The target is a winged helix-turn-helix transcriptional regulator from Actinomycetota, and the sequence used may be a single domain of it.

Target sequence: MGDGPAPDDESDDVLDAVLVALANPHRRDIVYLVGLQPRAVSQLARHRGLSLPAIHKHISILVDAGLVVRHKRGRTTYLTLDRRPLAHLQEWVGQFHTYWGADRATYDNYARHLGIDDPDADQDAAEDAGAGTDTPPRRQP

Starting design, a minibinder of 87 residues: SNNYPKYLTQEQFEKLKKKIDKLKTSKDAIEFAKKLRDGEYDIKDPNMYETVEGLIDYYQDEGMSEEEIVKQAKQFLKDMLKDKVEQ

A model of the two together, with the target as the first chain:
């Protein structure tokens, strides 16, 4: 985690780019597919419901957001997922980590009483283990 | 971002659109995209170069005629640059 001249600005720029990039179902699908395994651009060219220029445009947007990385090998370009920008989204979502409805305390009680102090580490890990992590609980389906 | 703006003004976009209209070959389109890569039009966008090159390569591999490739590349460049115009 670098200590640049404007680290908060850089972090907000990354979060903005990620949010914009993921505000499209086709781009979320591409991220999912590339996340399962590296893929050649040609393998994504037949993505249902999109023209070839649209696929290339979506990939370009994901590359600009830093979510997808190109690896050119001759005339073939492979795509891999870079998870580092997703950490910004994960951290942003995590600051709203009040297990809504399952825990005793509500954010209303904390916000009213403490004046917006961050949630403490005193969360019941057993009861909300899947809420703040990328590993969902087994009862997901 | 550091040295180059992320967005074009409408005026810059119109100037680039005129340059795109003059492109005659797929090589011309690639050279235009290289200038975008290198910052020659007040934006520096290596991603757009790689995107355009990749699209043209794909069309060539599929056997598309040069005339149609140029038509498609010009339209694609206009669409991509339009999305970089500040709102």
């Amino acid at each position: 985690m670098g200590d640049g001249p404007a680290p908060d600005d850089e972090s907000d720029d990354v979060l903005d780019a990620v949010l914009v990039a993921l505000a499209n179902p086709h781009r979320r699908d591409i991220v999912y597919l590339v996340g399962l395994q590296p893929r050649a651009v040609s393998q994504l060219a037949r993505h249902r419901g999109l023209s070839l220029p649209a696929i290339h445009k979506h990939i370009s947007i994901l590359v600009d957001a830093g979510l997808v990385v190109r690896h050119k090998r001759g005339r073939t370009t492979y795509l891999t997922l870079d998870r580092r920008p997703l950490a910004h989204l994960q951290e942003w979502v995590g600051q709203f980590h009040t297990y809504w409805g399952a825990d005793r305390a509500t954010y209303d009680n904390y916000a009213r009483h403490l004046g917006i102090d961050d949630p403490d580490a005193d969360q019941d890990a057993a009861e909300d283990a899947g809420a703040g992590t990328d590993t969902p609980p087994r009862r997901q389906p | 971002s550091n040295n180059y703006p992320k967005y074009l003004t409408q005026e810059q976009f119109e100037k680039l659109k005129k340059k795109i209209d003059k492109l005659k070959t797929s090589k011309d389109a690639i050279e235009f995209a290289k200038k975008l890569r290198d910052g020659e039009y007040d934006i520096k966008d290596p991603n757009m170069y790689e995107t355009v090159e990749g699209l043209i390569d794909y069309y060539q591999d599929e056997g598309m005629s040069e005339e149609e490739i140029v038509k498609q590349a010009k339209q694609f460049l206009k669409d991509m640059l339009k999305d970089k115009v500040e709102q």

The site centres on a helical stretch of the target bearing Leu52, Pro53, His56, Lys57, Ser60, Val63 and Asp64, with Arg70, Lys72 and Arg75 on nearby strands and a loop. The binder faces it mainly with its third and fourth helices. Every structure and effect on binding described here is computed, not measured. Each trial alters the incumbent, the best design so far, and is compared with it.

What happens with asparagine in place of Glu50 and lysine in place of Tyr58? In the binder's third helix, Glu50 forms a salt bridge with target Arg70, and Tyr58 rests against target Leu52.

Prediction: The variant ranks far lower and cannot be placed reliably on the target. Removing an acid and adding a base may suit this positively charged site poorly, though neither substitution is tested alone.

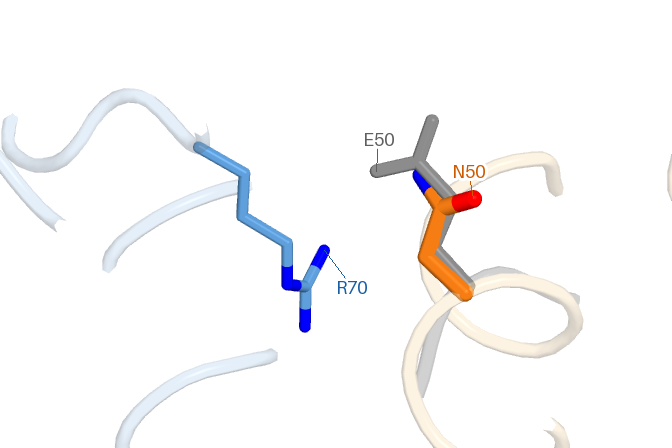
Asparagine in place of Glu50 near target Arg70, overlaid on the earlier design's pose, with the old side chain gray, the new one orange and the target's residues blue. In every panel, a dashed line is a polar contact in that particular model; some don't hold up in repeat predictions, and the text doesn't count them.

How does arginine in place of Lys6 fare? This binder loop residue only grazes target Asp13.

Prediction: It is a poorer predicted binder. Arg6 keeps the positive charge and has no lasting contact with the target, so the contacts leave the decline unexplained.

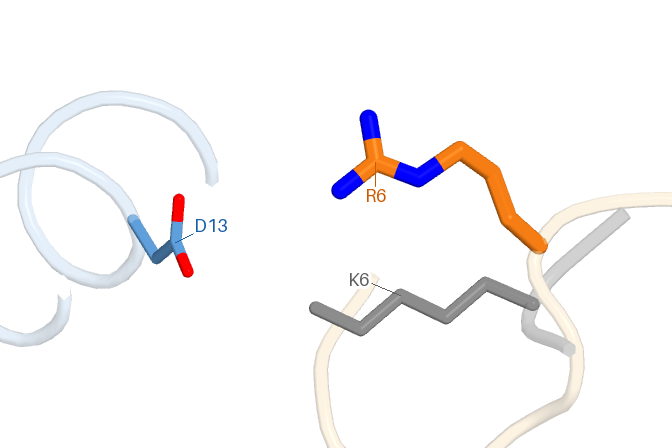
Arginine in place of Lys6, with target Asp13.

What about glycine in place of Leu55? The leucine projects from the binder's third helix against target Leu52 and His56.

Prediction: A much weaker binder is expected, with no dependable pose. Glycine probably leaves a gap where leucine's hydrocarbon fits, and its flexibility may also loosen the helix.

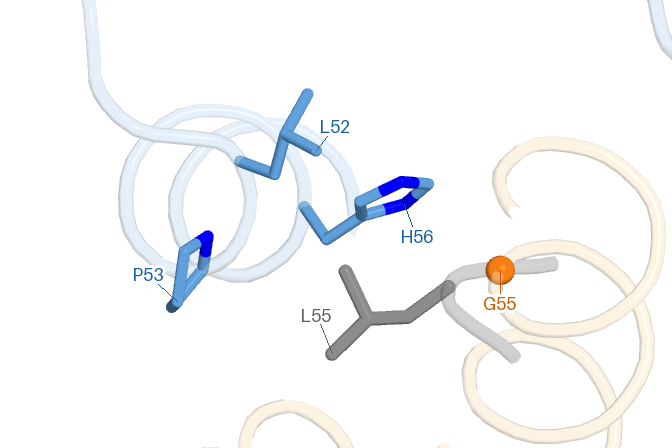
Glycine in place of Leu55, with target Leu52, Pro53 and His56.

What does isoleucine in place of Thr51 do? One turn earlier in that helix, the threonine sits against target His56 and Ser60 and hydrogen-bonds to Arg70.

Prediction: The design ranks far lower, and its placement is uncertain. Isoleucine is branched like threonine but larger and without a hydroxyl, which suggests that this spot favors a compact polar side chain.

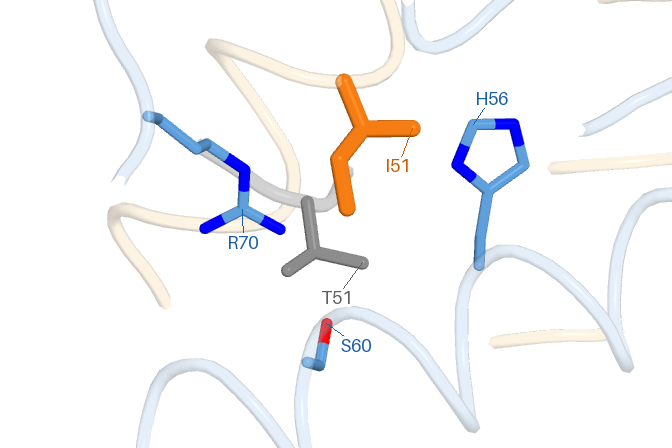
Isoleucine in place of Thr51, with target His56, Ser60 and Arg70.

What follows from glutamate in place of Asp45 and methionine in place of Leu55? The binder's Asp45 lies in a loop near the like-charged target Asp64, while Leu55 meets target Leu52 and His56.

Prediction: The pair gives a far poorer predicted binder with no trustworthy pose. Flexible methionine may fit less snugly than leucine, or the longer acid may add repulsion, and the trial cannot separate the two.

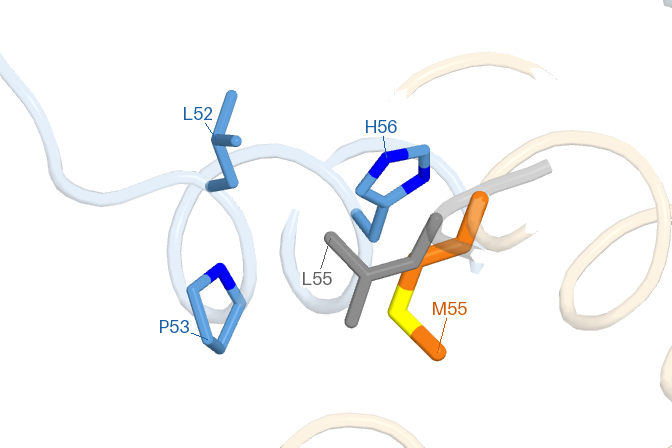
Methionine in place of Leu55, with target Leu52, Pro53 and His56.

How do glycine in place of Asp42 and leucine in place of Gln60 fare? The binder's Asp42 is a loop residue with no regular target contact, and Gln60, in the third helix, just brushes target Arg75.

Prediction: This variant ranks higher and becomes the incumbent, carrying both substitutions forward. Neither new residue holds the target steadily, and binder Asp57 stops leaning on target Arg75. The contacts do not explain the gain, which might come from the binder's own fold.

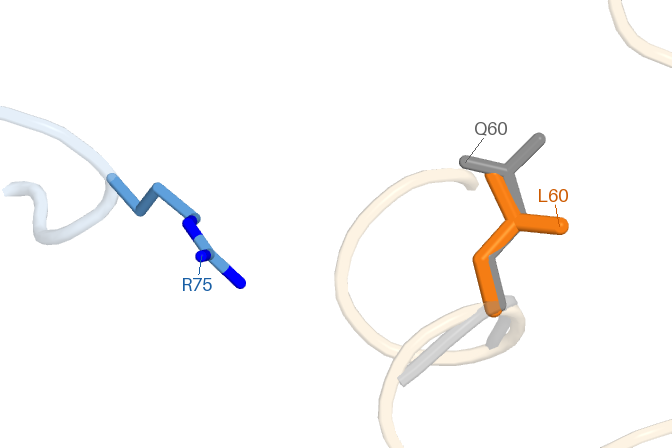
Leucine in place of Gln60, with target Arg75.

What if phenylalanine stands in place of both Leu55 and Tyr58? In the incumbent, Leu55 touches target Leu52 and His56, with a backbone hydrogen bond to the latter, and Tyr58 lies across target Ser42, Ala45 and Leu52.

Prediction: The result is expected to be a much weaker binder. Phe55 adds contact with target Pro53 but lacks the hydrogen bond, and Phe58 no longer reaches target Ala45. A rigid ring at 55 may disturb the fit, though the lost hydroxyl at 58 could also matter.

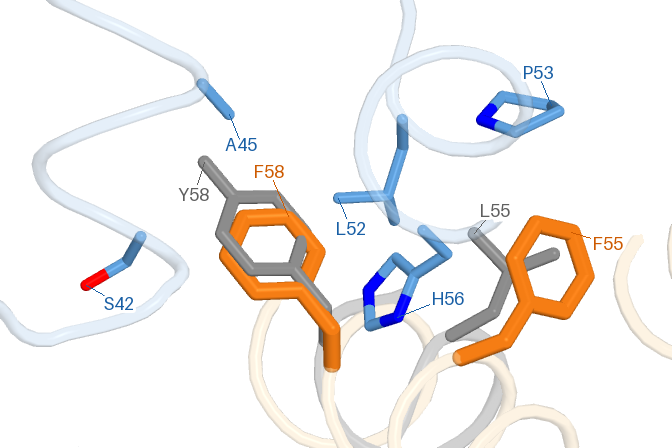
Phenylalanine in place of Leu55 and Tyr58, with target Ser42, Ala45, Leu52, Pro53 and His56.

What comes of aspartate in place of both Glu50 and Tyr58? The binder's Glu50 pairs with target Arg70, and Tyr58 covers target Ser42, Ala45 and Leu52.

Prediction: This is a better predicted binder, and the new incumbent keeps both aspartates. Asp50 touches target Arg70 without a salt bridge, while Asp58 stays against target Leu52 and hydrogen-bonds to His56. Binder Leu55 now reaches target Pro53, and binder Asp57 regains target Arg75 and takes over the salt bridge to Lys72 from binder Glu53. Binder Asn47 gives up hydrogen bonds to target Ser60 and Arg70. Shorter side chains and added negative charge plausibly seat the helix better, but the credit belongs to the pair.

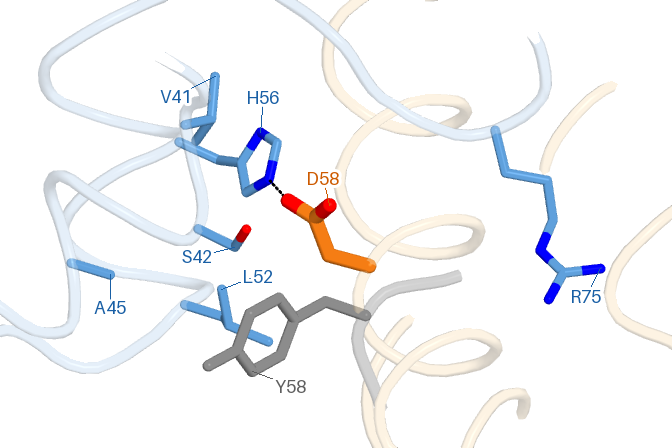
Aspartate in place of Tyr58, with target residues including Ser42, Leu52, His56 and Arg75.

What is the effect of isoleucine in place of Leu8? This binder loop residue has no regular contact with the target.

Prediction: The design ranks higher, so Ile8 joins the incumbent. It too stays off the target, but binder Asn47 recovers its hydrogen bond to target Arg70. The effect is presumably indirect, perhaps through the binder's internal packing.

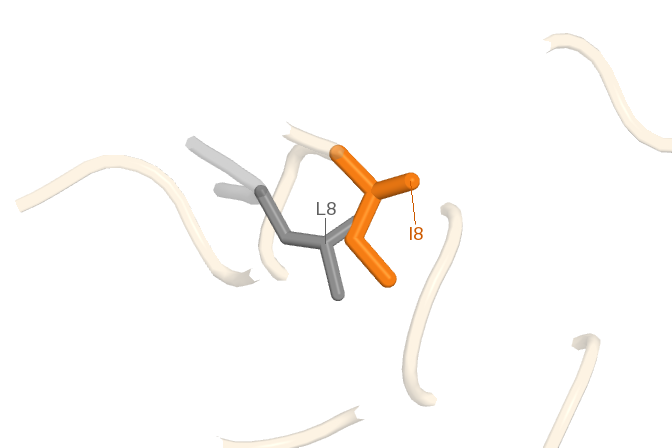
Isoleucine in place of Leu8, with no target residue near enough to draw.

How about glutamine in place of Asp50 and tyrosine in place of Phe76? The binder's Asp50 lies against target Arg70, and Phe76, in the fourth helix, against target Pro53.

Prediction: A weaker binder is expected. Gln50 hydrogen-bonds to target Arg70, and Tyr76 keeps Pro53 while bonding to the backbone of target Lys57, but binder Thr51 loses touch with target Ser60. The new bonds may not repay the lost charge and altered fit.

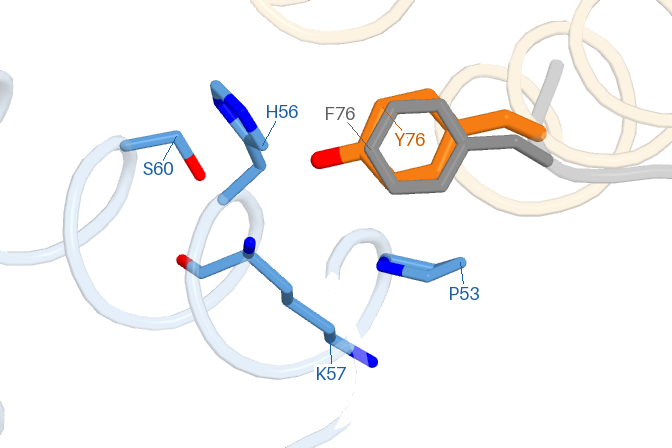
Tyrosine in place of Phe76, with target Pro53, His56, Lys57 and Ser60.

What happens with valine in place of Leu55 and tyrosine in place of Asp58? The binder's Leu55 nestles among target Leu52, Pro53 and His56, and Asp58 touches Leu52 and hydrogen-bonds to His56.

Prediction: The variant ranks far lower, without a reliable pose. Valine has a shorter reach and favors helices less than leucine. Since earlier incumbents hold a pose with Tyr58, valine is the likelier cause, though it is not isolated.

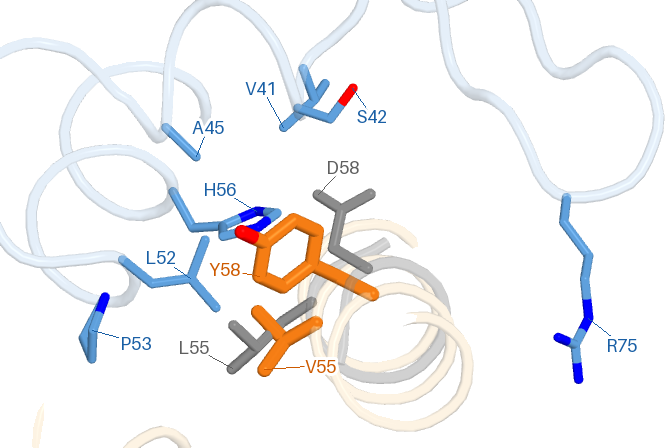
Valine in place of Leu55 and tyrosine in place of Asp58, with target residues including Leu52, Pro53 and His56.

What do methionine in place of Phe76 and glutamate in place of Met80 do? From the binder's fourth helix, Phe76 meets target Pro53 and Met80 meets target Lys57.

Prediction: The ranking is about the same, and the incumbent stays. Met76 spans target Pro53, His56 and Lys57, while Glu80 forms a salt bridge with Lys57 and a hydrogen bond with Ser60. Binder Lys84 pairs with target Asp64, but the like-charged binder Asp45 also comes near it. Gains and costs may cancel, or this helix may simply be tolerant.

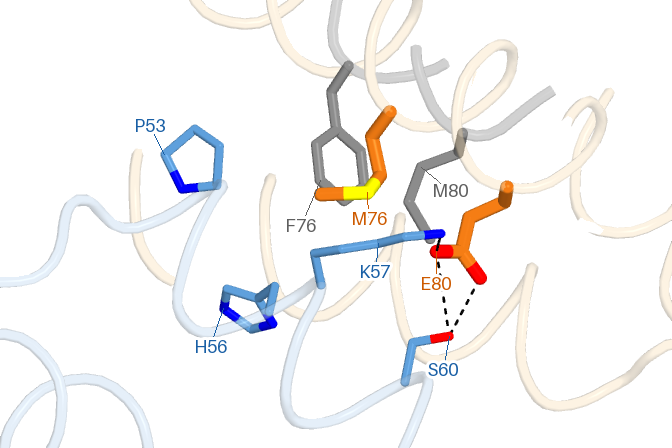
Methionine in place of Phe76 and glutamate in place of Met80, with target Pro53, His56, Lys57 and Ser60.

How does leucine in place of Tyr59 fare? The tyrosine, in the binder's third helix, rests on target Leu52 and Pro53.

Prediction: Expected binding is essentially unchanged, and Tyr59 is retained. Leu59 touches only target Leu52, while binder Phe76 extends its contact to target His56 and Lys57. Nonpolar cover for Leu52 seems sufficient here, with or without a ring.

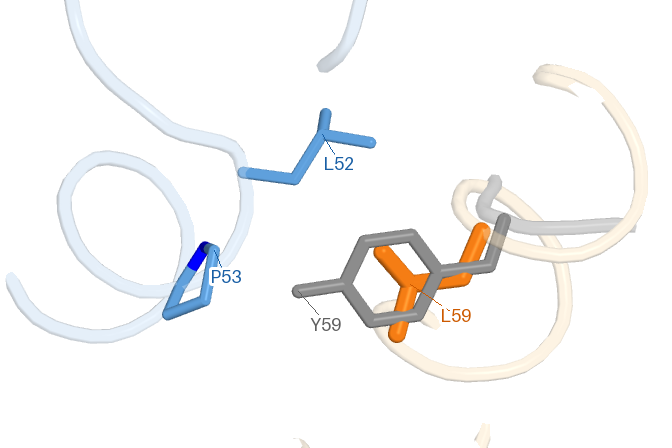
Leucine in place of Tyr59, with target Leu52 and Pro53.

What about glutamate in place of Thr51 and serine in place of Asp58? The binder's Thr51 touches target His56 and Ser60 and bonds to Arg70, while Asp58 touches target Leu52 and bonds to His56.

Prediction: This is a far poorer predicted binder. Glu51 nonetheless forms a salt bridge with target Arg70, hydrogen-bonds to His56 and reaches Ile59, and Ser58 preserves the aspartate's contacts. Binder Asp57 no longer rests on target Arg75. Crowding at 51 or the missing charge at 58 may outweigh the added bonds.

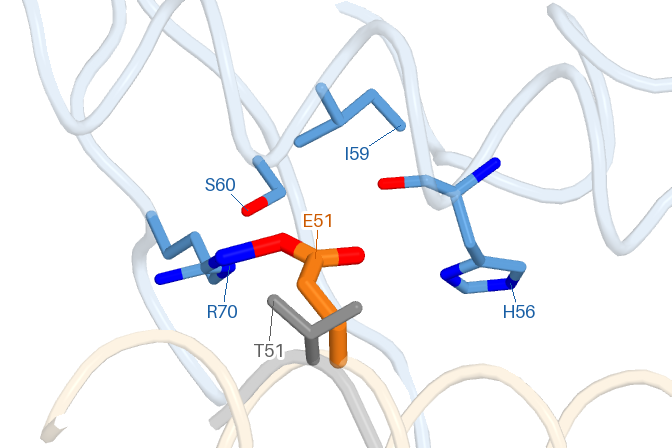
Glutamate in place of Thr51, with target His56, Ile59, Ser60 and Arg70.

What follows from isoleucine in place of Tyr59 and tyrosine in place of Asp61? The binder's Tyr59 covers target Leu52 and Pro53, and Asp61, further along the helix, forms a salt bridge with target Arg75.

Prediction: The design ranks far lower, and no convincing pose emerges. Because leucine is tolerated at 59, suspicion falls on the lost salt bridge, although isoleucine's branching near the backbone could also strain the helix.

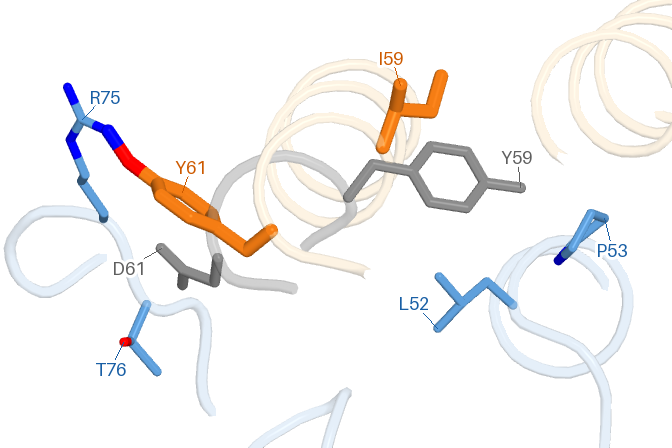
Isoleucine in place of Tyr59 and tyrosine in place of Asp61, with target Leu52, Pro53, Arg75 and Thr76.

What comes of methionine in place of Asp58 and tryptophan in place of Asp83? The binder's Asp58 touches target Leu52 and bonds to His56, and Asp83, in the fourth helix, pairs with target Lys57.

Prediction: The pair is expected to make a much weaker binder. Met58 lies against target Ser42, Leu52 and His56, and Trp83 against target Lys57 and Ile61, but the hydrogen bond and salt bridge are gone. Binder Asp57 and Glu62 also lose their packing against target Arg75 and Leu52, respectively. Nonpolar bulk seems a poor exchange for these acids.

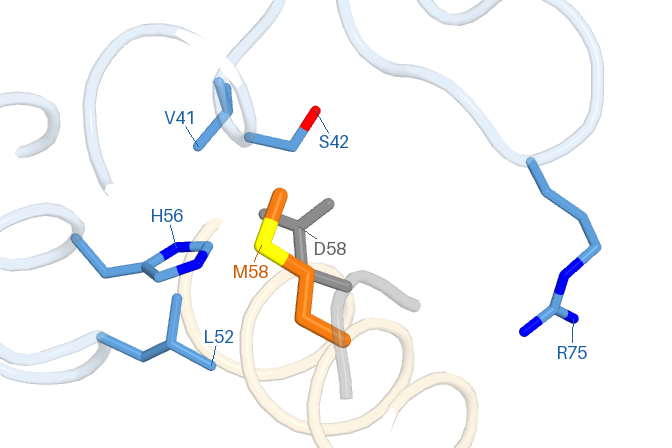
Methionine in place of Asp58, with target residues including Ser42, Leu52 and His56.

What is the effect of phenylalanine in place of Leu55 and leucine in place of Asp83? The binder's Leu55 contacts target Leu52, Pro53 and His56, and Asp83 forms a salt bridge with target Lys57.

Prediction: The variant ranks lower. Phe55 keeps the same neighbours, while Leu83 touches target Lys57 but cannot pair with its charge. Both the ring's shape and the missing acid could contribute, since each feature also appears in an earlier losing pair.

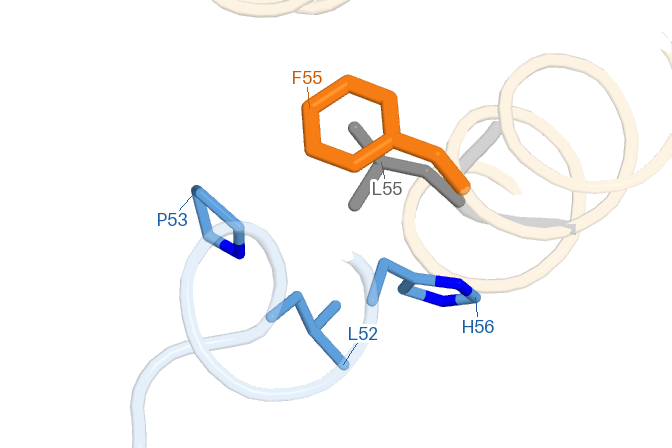
Phenylalanine in place of Leu55, with target Leu52, Pro53 and His56.

What does glutamine in place of Thr51 do? The binder's threonine sits against target His56 and Ser60, hydrogen-bonded to Arg70.

Prediction: A far poorer predicted binder results. Gln51 keeps only the contact with target Ser60, and binder Asn47 loses its hydrogen bonds to target Arg70 and the Ser60 backbone. Polarity alone appears insufficient, as a longer side chain probably unsettles its neighbour.

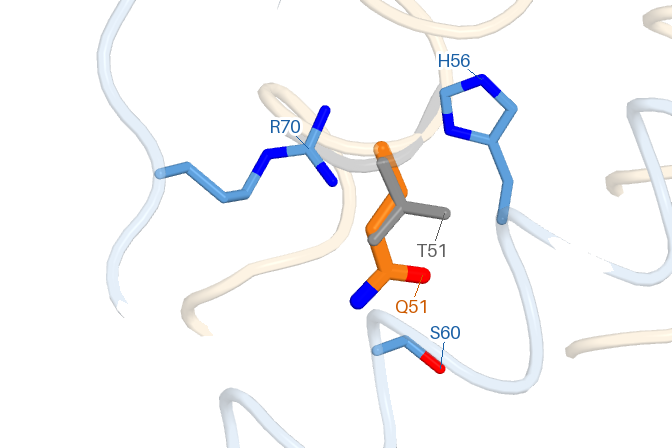
Glutamine in place of Thr51, with target His56, Ser60 and Arg70.

How do arginine in place of Thr51 and leucine in place of Glu62 fare? The binder's Thr51 links target His56, Ser60 and Arg70, while Glu62, also in the third helix, leans on target Leu52.

Prediction: This design ranks far lower. Arg51 bonds to target Ser60 and pairs with Asp64, abandoning His56 and Arg70, and binder Asn47 loses its hold on target Ser60 and Val63. Leu62 still touches target Leu52, so the long arginine is the likelier cause.

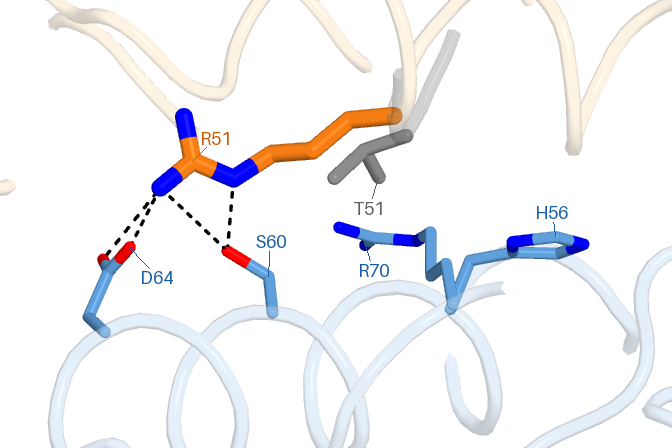
Arginine in place of Thr51, with target His56, Ser60, Asp64 and Arg70.

The best design overall carries isoleucine in place of Leu8, glycine in place of Asp42, aspartate in place of Glu50 and Tyr58, and leucine in place of Gln60, which now rests against target Arg75. It ranks far higher than the start, and its interface is modelled with confidence.

Final sequence: SNNYPKYITQEQFEKLKKKIDKLKTSKDAIEFAKKLRDGEYGIKDPNMYDTVEGLIDDYLDEGMSEEEIVKQAKQFLKDMLKDKVEQ

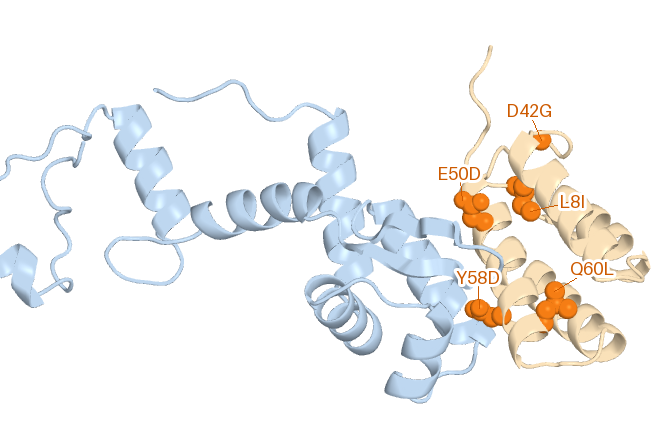
The whole final complex, with the target pale blue, the binder pale orange and the side chains that differ from the start as orange spheres.

For this target, the predictions favor a binder whose third helix carries most of the interface. They want compact, hydroxyl-bearing Thr51 against target His56, Ser60 and Arg70, and Leu55 against target Leu52, Pro53 and His56. Every variant replacing either ranks lower. Beside them, binder Asn47 hydrogen-bonds to target Ser60, Asp64 and Arg70.

Around that centre, the predictions favor acids facing the target's basic and polar groups: binder Asp50 at Arg70, Asp57 at Lys72, Asp58 at His56, Asp61 at Arg75 and Asp83 at Lys57, although none is tested alone. There is more latitude at binder position 59, where tyrosine or leucine serves, and at 76 and 80, where methionine with glutamate matches phenylalanine with methionine. The changes to avoid are larger side chains at 51, departures from leucine at 55 and nonpolar replacements for the acids at 58, 61 and 83, even when they add contacts.